A binder for this bacterial RidA family protein has to cover a chemically mixed site, where aromatic side chains on a helix lie beside loops bearing charges and exposed backbone. Burying that surface displaces water, and any polar group left without a partner carries a cost.

Target sequence: MEFKRENIHGGAAYEDFAGYARIAIAGPFAYVSGTTAVTPEGTVYGEGDAYAQAKYIFDKLVGLLKKNGYTCEEVVKVNIWTTDVSKNNDITKAYSEYFKEYRPACTWIGVASLNRPTQLVEIEMQAIKGAKIS

Starting binder, a helical miniprotein of 85 residues: SFFERFTPEKQKRLLAAVARRSPSGNPQQDFEIAQELLNAYRAAASGKLSPEFRRQVGAEFRADPARYREVERLLVREARRILRE

The predicted pose of the binder on its target:
Amino acid sequence: MEFKRENIHGGAAYEDFAGYARIAIAGPFAYVSGTTAVTPEGTVYGEGDAYAQAKYIFDKLVGLLKKNGYTCEEVVKVNIWTTDVSKNNDITKAYSEYFKEYRPACTWIGVASLNRPTQLVEIEMQAIKGAKIS
Amino acid sequence: SFFERFTPEKQKRLLAAVARRSPSGNPQQDFEIAQELLNAYRAAASGKLSPEFRRQVGAEFRADPARYREVERLLVREARRILRE
Repeated sequence: MEFKRENIHGGAAYEDFAGYARIAIAGPFAYVSGTTAVTPEGTVYGEGDAYAQAKYIFDKLVGLLKKNGYTCEEVVKVNIWTTDVSKNNDITKAYSEYFKEYRPACTWIGVASLNRPTQLVEIEMQAIKGAKIS
Repeated sequence: SFFERFTPEKQKRLLAAVARRSPSGNPQQDFEIAQELLNAYRAAASGKLSPEFRRQVGAEFRADPARYREVERLLVREARRILRE
């Protein structure tokens, strides 16, 4: 069996420099790269506000998935890393606005740091075309 | 600022040069800071620097002033080199 591969650009210039896709698609499978709340201009959105950062990331990634033919229901895994676990309630709020109904598998952990000190959260996802809840 | 004379291709070369030299050893961080600074200088030069963008840059600067100064120094040096070509 041979899957068609597509690499979807997320709009960040660093993707070109480092050689990675925002979403790598193989057949029905979409692998979404770990993403933080960095704007196209290079700033960190939502400084000090984990809800705003998580919401920004989810809006971006879910938007890009939908543009490529995936739905929230088809997201089967969400991975969340945070530098401040005391903010988990705020991050959960953002997460639940998209995924409470669909209940994907979820990993959620605290880490020592992300690339920039103002980044509070990083999110990675996986989606499968045709993965409908029945 | 002389950054307004940078074509998109030269901007790409400039950011890549900063990331390859990466003063912090974290090329993604340094690339993103350089991108932020380049966009701020170009927006200021064209009168398009919004108060929100300025506030965001200020917050990032206050979080790590030494990093921003180091990346800015490298950004300016590499930009001058590219313009002399």

All structures and binding effects here were computed, not measured. Each mutant was compared with its parent, the best design up to that point.

## Mutant 1: position 26

Computationally, the binder carrying N to T at position 26 bound less well than the parent. This loop asparagine had hydrogen-bonded to target N115. Threonine made no lasting contact, perhaps for lack of reach, and other binder residues rearranged their bonds to that asparagine.

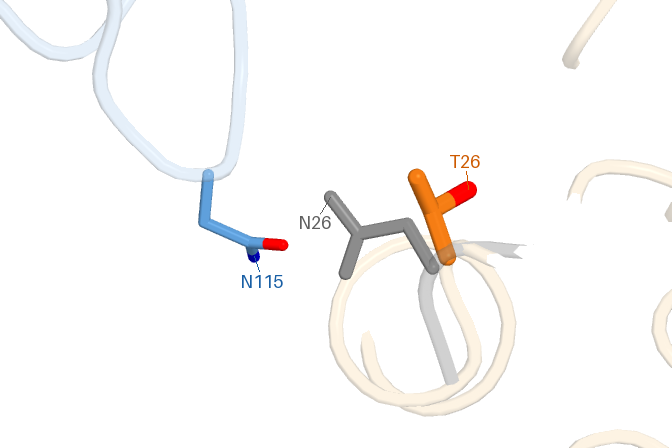
N to T at position 26 beside target N115, with the old side chain gray, the new one orange and target residues blue. Only one of the repeated predictions is pictured each time, with dashes for its possible hydrogen bonds; the text follows the consensus of the predictions, so the two can differ.

## Mutant 2: positions 19, 20 and 63

Once A to V at position 19, R to S at 20 and A to V at 63 were made, the predicted interaction was greatly undermined. In the binder's first helix, V19 still met target F17, but S20 lost the arginine's contact with that ring. Binder V63 made no lasting contact. Uncovering the ring may have mattered, though no mutation was isolated.

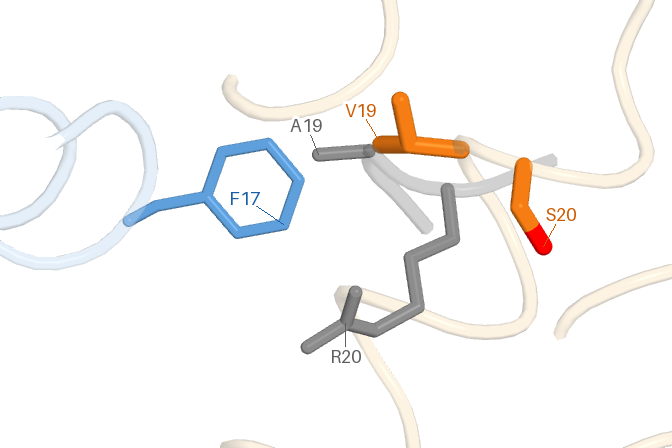
A to V at position 19 and R to S at 20, with target F17.

## Mutant 3: positions 19 and 32

With A to L at position 19 and E to D at 32, predicted affinity was far lower than the parent's. Binder L19 reached target Y14 as well as F17. In the second helix, binder E32 had rested against target V38 and formed a salt bridge with target R116, and aspartate only grazed them. The same charge, one carbon shorter, apparently could not span the gap.

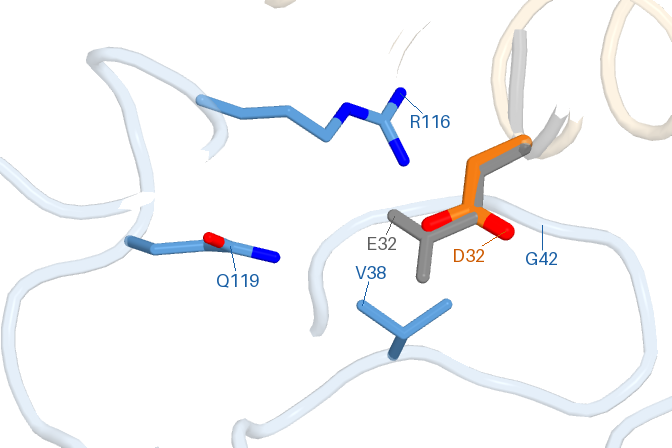
E to D at position 32, with target V38, G42, R116 and Q119.

## Mutant 4: positions 19 and 36

For A to L at position 19 with E to L at 36, the computed verdict was a roughly equivalent binder. L36 stayed against target G42 and T43 but gave up the glutamate's salt bridge to target R116 and its backbone bond to target E41. That salt bridge thus looked dispensable. Tolerance of binder L19 here also pointed to position 32 as the previous mutant's problem.

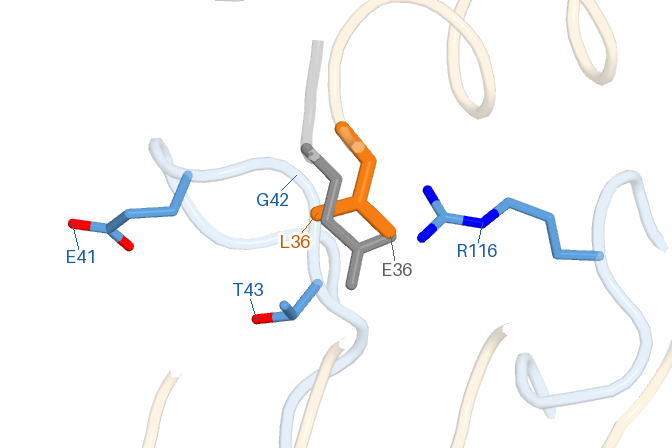
E to L at position 36, with target E41, G42, T43 and R116.

## Mutant 5: positions 31 and 36

Under F to K at position 31 and E to Y at 36, the predicted interaction was strongly disfavoured. The complex could not be modelled reliably. Binder F31 had nestled against target A13, Y14 and F17, a nonpolar patch likely to suit lysine poorly, while tyrosine may have crowded the loop around target G42.

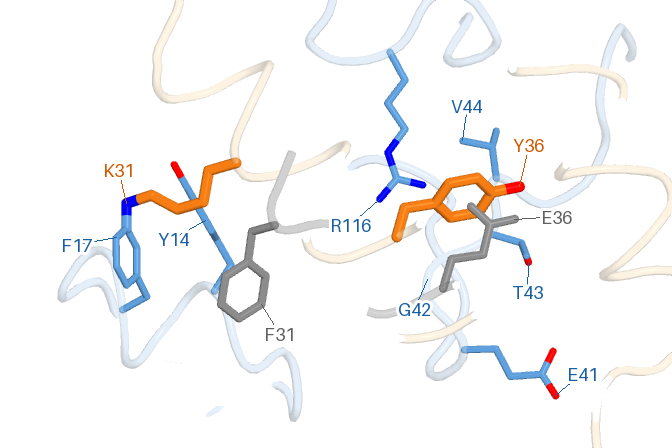
F to K at position 31 and E to Y at 36, with target Y14, F17, E41, G42 and R116.

## Mutant 6: positions 53, 56 and 59

The binder carrying F to W at position 53, Q to Y at 56 and A to K at 59 was computed to bind less well than the parent. Along its third helix, W53 kept target T43 but lost E41, and Y56 traded a hydrogen bond to target T43 for one to the V44 backbone. Binder K59 touched target E47 without forming a salt bridge, so the extra bulk and charge seemed to buy little.

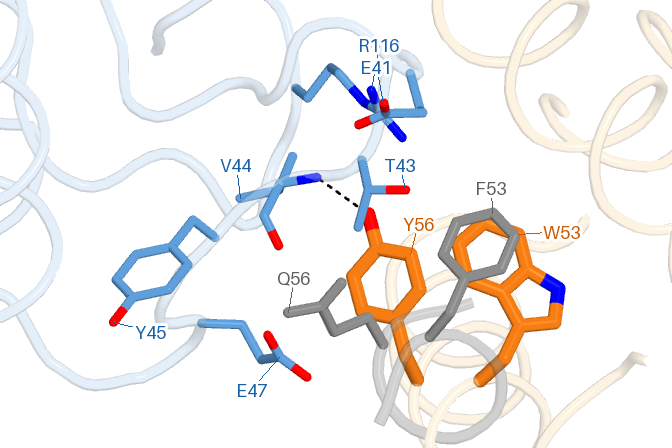
F to W at position 53 and Q to Y at 56, with target E41, T43, V44 and E47.

## Mutant 7: position 32

Once E to Y at position 32 was made, the modelled interaction was severely weakened. The ring lay against target Y14 and V38 but abandoned R116, and binder Y68 lost its hydrogen bond to that arginine too. Aromatic contact apparently could not replace the charge pair.

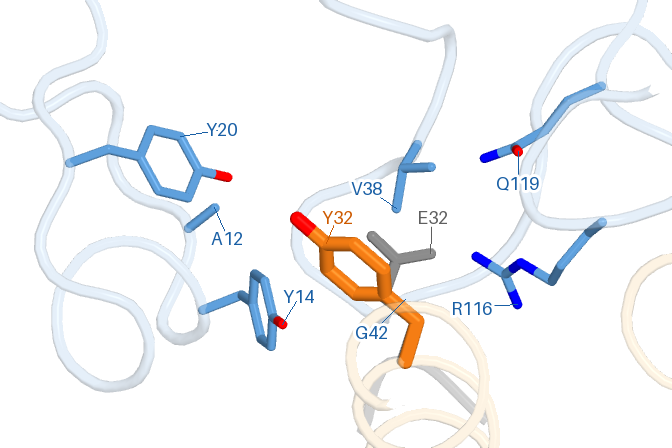
E to Y at position 32, with target Y14, V38 and R116.

## Mutant 8: positions 28 and 59

With Q to V at position 28 and A to G at 59, predicted affinity fell. Binder V28 kept its backbone bond to target Y14 but could not hydrogen-bond to target N115 as glutamine had. Binder G59 scarcely reached target E47, and glycine may also have loosened the helix.

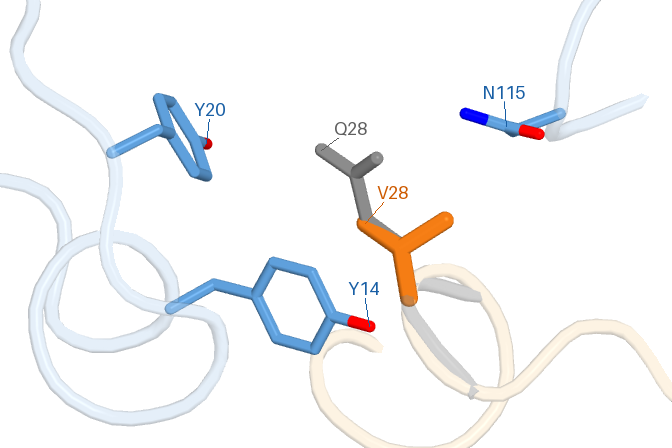
Q to V at position 28, with target Y14, Y20 and N115.

## Mutant 9: position 32

For E to L at position 32, the computed verdict was a badly impaired binder. Leucine only brushed target V38 and R116, and the backbone bond between binder E36 and target E41 disappeared. Together with the aspartate and tyrosine results, this suggested a need for both reach and a polar tip.

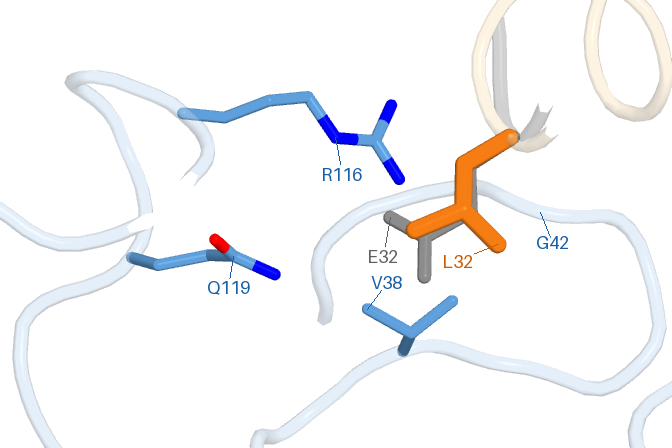
E to L at position 32, with target V38, G42, R116 and Q119.

## Mutant 10: positions 39, 59 and 64

Under N to K at position 39, A to R at 59 and D to I at 64, predicted binding was disfavoured. Binder K39 preserved the hydrogen bond to the backbone of target E41, R59 drew back from target E47, and I64 lost a faint contact with target P117. Neither new positive charge formed a salt bridge with the nearby glutamates.

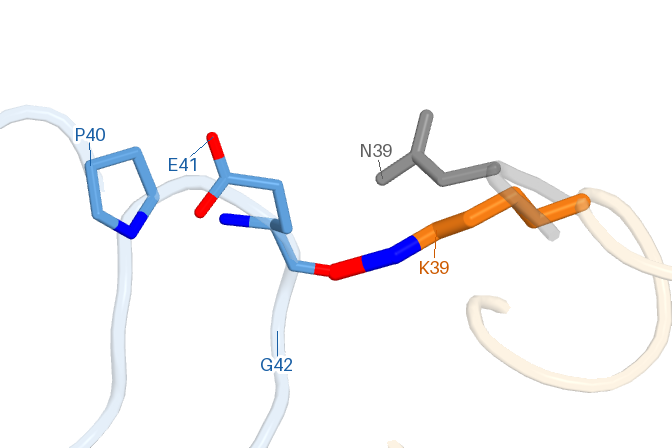
N to K at position 39, with target P40, E41 and G42.

## Mutant 11: positions 31, 32 and 63

Computationally, the binder carrying F to Y at position 31, E to W at 32 and A to I at 63 bound far less well than the parent. No trustworthy arrangement of the complex emerged. Removing the glutamate that paired with target R116 was a plausible cause, though all three side chains grew.

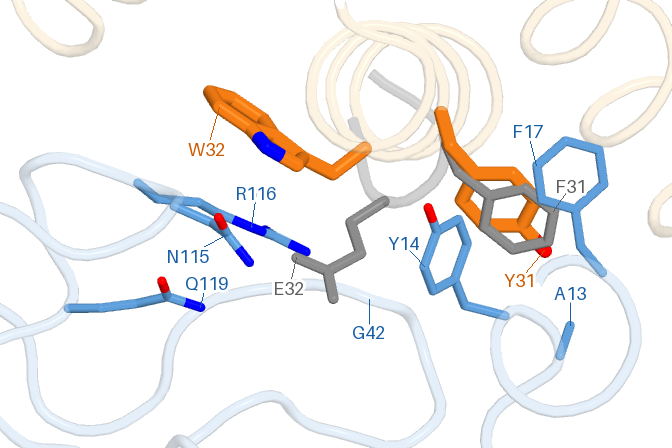
F to Y at position 31 and E to W at 32, with target A13, Y14, F17 and R116.

## Mutant 12: positions 28 and 32

Once Q to Y at position 28 and E to S at 32 were made, the predicted interaction weakened. Binder Y28 lay against target Y14 and N115 without the hydrogen bond to the latter. Binder S32 replaced the salt bridge with a hydrogen bond to target R116, which may explain why the loss was milder than with other replacements there.

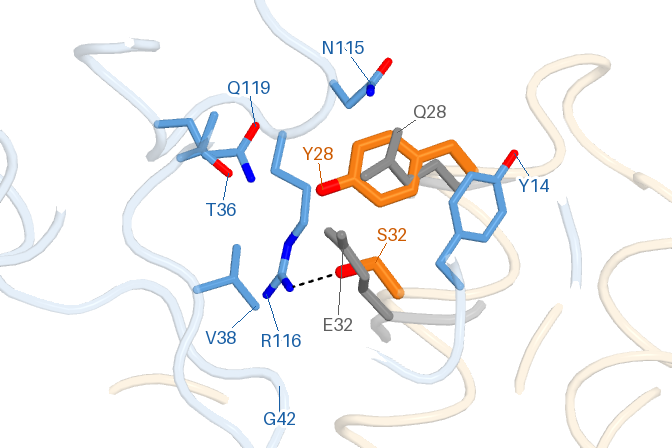
Q to Y at position 28 and E to S at 32, with target Y14, V38, N115 and R116.

## Mutant 13: positions 16, 36 and 59

With A to I at position 16, E to P at 36 and A to I at 59, predicted affinity was about the same as the parent's. Binder I16 and I59 retained the alanines' contacts with target F17 and E47, respectively. Binder P36, which can offer neither a charge nor a backbone NH, kept only target G42, again suggesting that this glutamate was expendable.

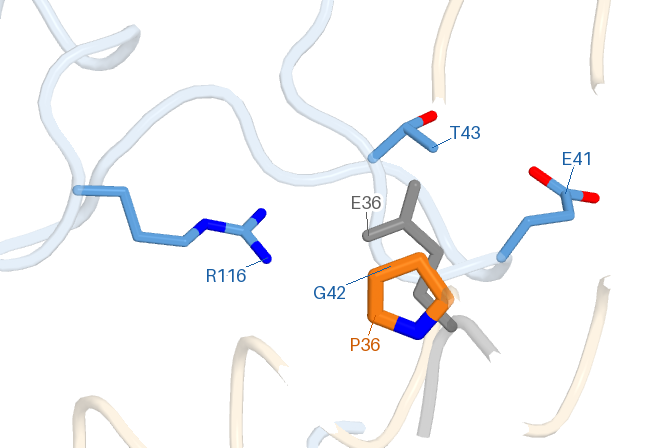
E to P at position 36, with target E41, G42, T43 and R116.

## Mutant 14: position 35

For Q to L at position 35, the computed verdict was an improved binder. Glutamine had hydrogen-bonded to the backbone of target P40 and touched E41. Leucine gave up the bond and lay across target E41 and G42, so nonpolar cover of this loop was probably worth more. This mutant became the parent.

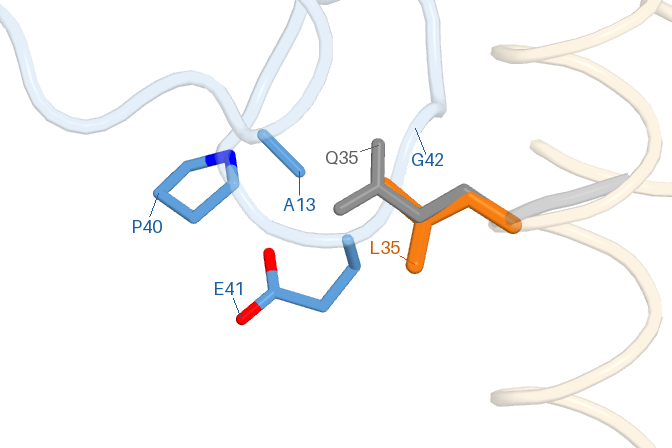
Q to L at position 35, with target A13, P40, E41 and G42.

## Mutant 15: positions 2 and 36

Under F to L at position 2 and E to S at 36, predicted binding was favoured. Binder position 2 had no lasting target contact before or after. Binder S36 kept the backbone bond to target E41 and the contact with G42, while shedding target T43 and R116. A small residue may have sat more easily against the loop, but the contacts did not explain the gain. Both mutations were carried forward.

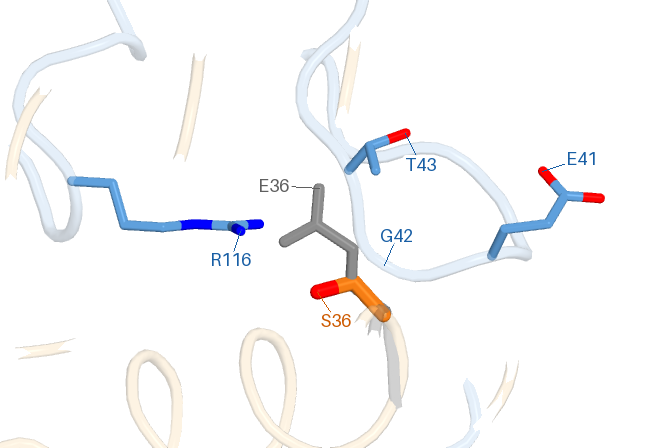
E to S at position 36, with target E41, G42, T43 and R116.

## Mutant 16: positions 57 and 60

The binder carrying V to N at position 57 and E to K at 60 was computed to bind far less well than its parent, and no dependable complex was obtained. Binder V57 had only skimmed target T43, whereas binder E60 had formed a salt bridge with target R116 and hydrogen bonds to T118 and the V44 backbone. Placing a positive charge beside that arginine was the likelier cause.

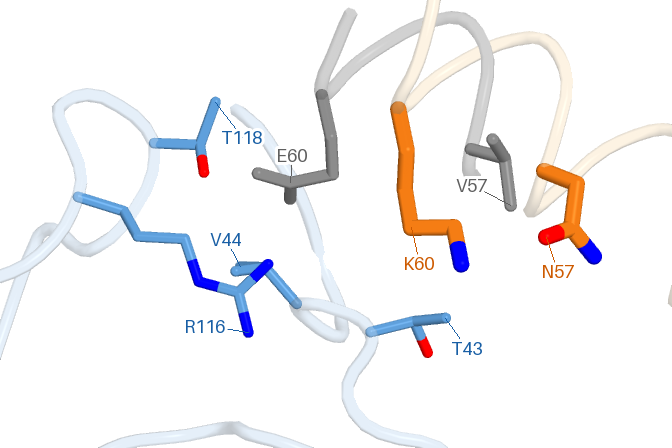
V to N at position 57 and E to K at 60, with target T43, V44, R116 and T118.

## Mutant 17: positions 28 and 60

Once Q to N at position 28 and E to D at 60 were made, the predicted interaction remained much as in the parent. Binder N28 held target Y14 but lost N115. Binder D60 kept the salt bridge and hydrogen bonds, and binder A63 settled against target P117. Unlike position 32, this site apparently accepted a shorter acid. The parent was retained.

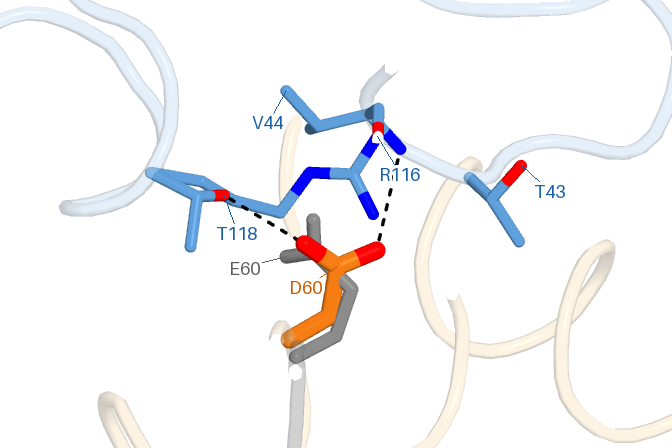
E to D at position 60, with target T43, V44, R116 and T118.

## Mutant 18: positions 31, 57 and 60

With F to L at position 31, V to L at 57 and E to D at 60, predicted affinity rose. Binder L31 kept target A13 and Y14 while releasing F17, L57 made fuller contact with target T43, and D60 preserved the polar network. Binder P27 also came against target Y14, and A63 against target P117. A snugger fit may have helped, but no single mutation could be credited. All three were kept.

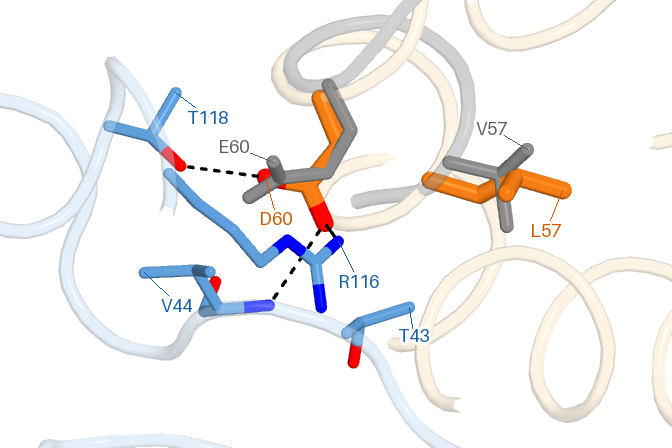
V to L at position 57 and E to D at 60, with target T43, V44, R116 and T118.

## The resulting design

Mutant 18 was the best overall, with a confidently modelled interface and far better predicted binding than the start. It carried L2, L31, L35, S36, L57 and D60.

Final sequence: SLFERFTPEKQKRLLAAVARRSPSGNPQQDLEIALSLLNAYRAAASGKLSPEFRRQLGADFRADPARYREVERLLVREARRILRE

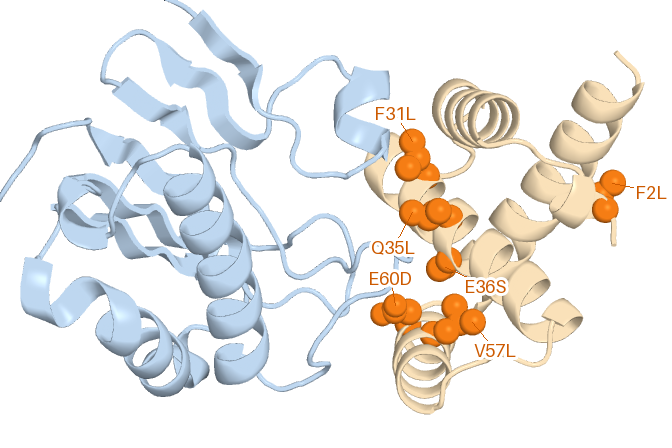
The whole final complex, with the target pale blue, the binder pale orange and side chains that differ from the start as orange spheres.

The predictions favoured two binder acids around target R116: glutamate at position 32, and either glutamate or aspartate at 60, which also bonded to target V44 and T118. A third acid at binder position 36 was unnecessary, and the best design had serine there.

Around that polar core, they favoured moderately sized nonpolar residues: binder L31 against target A13 and Y14, L35 over target E41 and G42, and L57 beside target T43. Only L35 was tested alone. They also supported keeping binder N26 for target N115 and, less certainly, binder R20 against target F17 and an amide side chain at binder position 28.

The clearest thing to avoid was replacing binder E32. Lysine at binder position 31 or 60, tyrosine at 36 and basic residues at 59 also accompanied weaker predicted binding, though always alongside other mutations.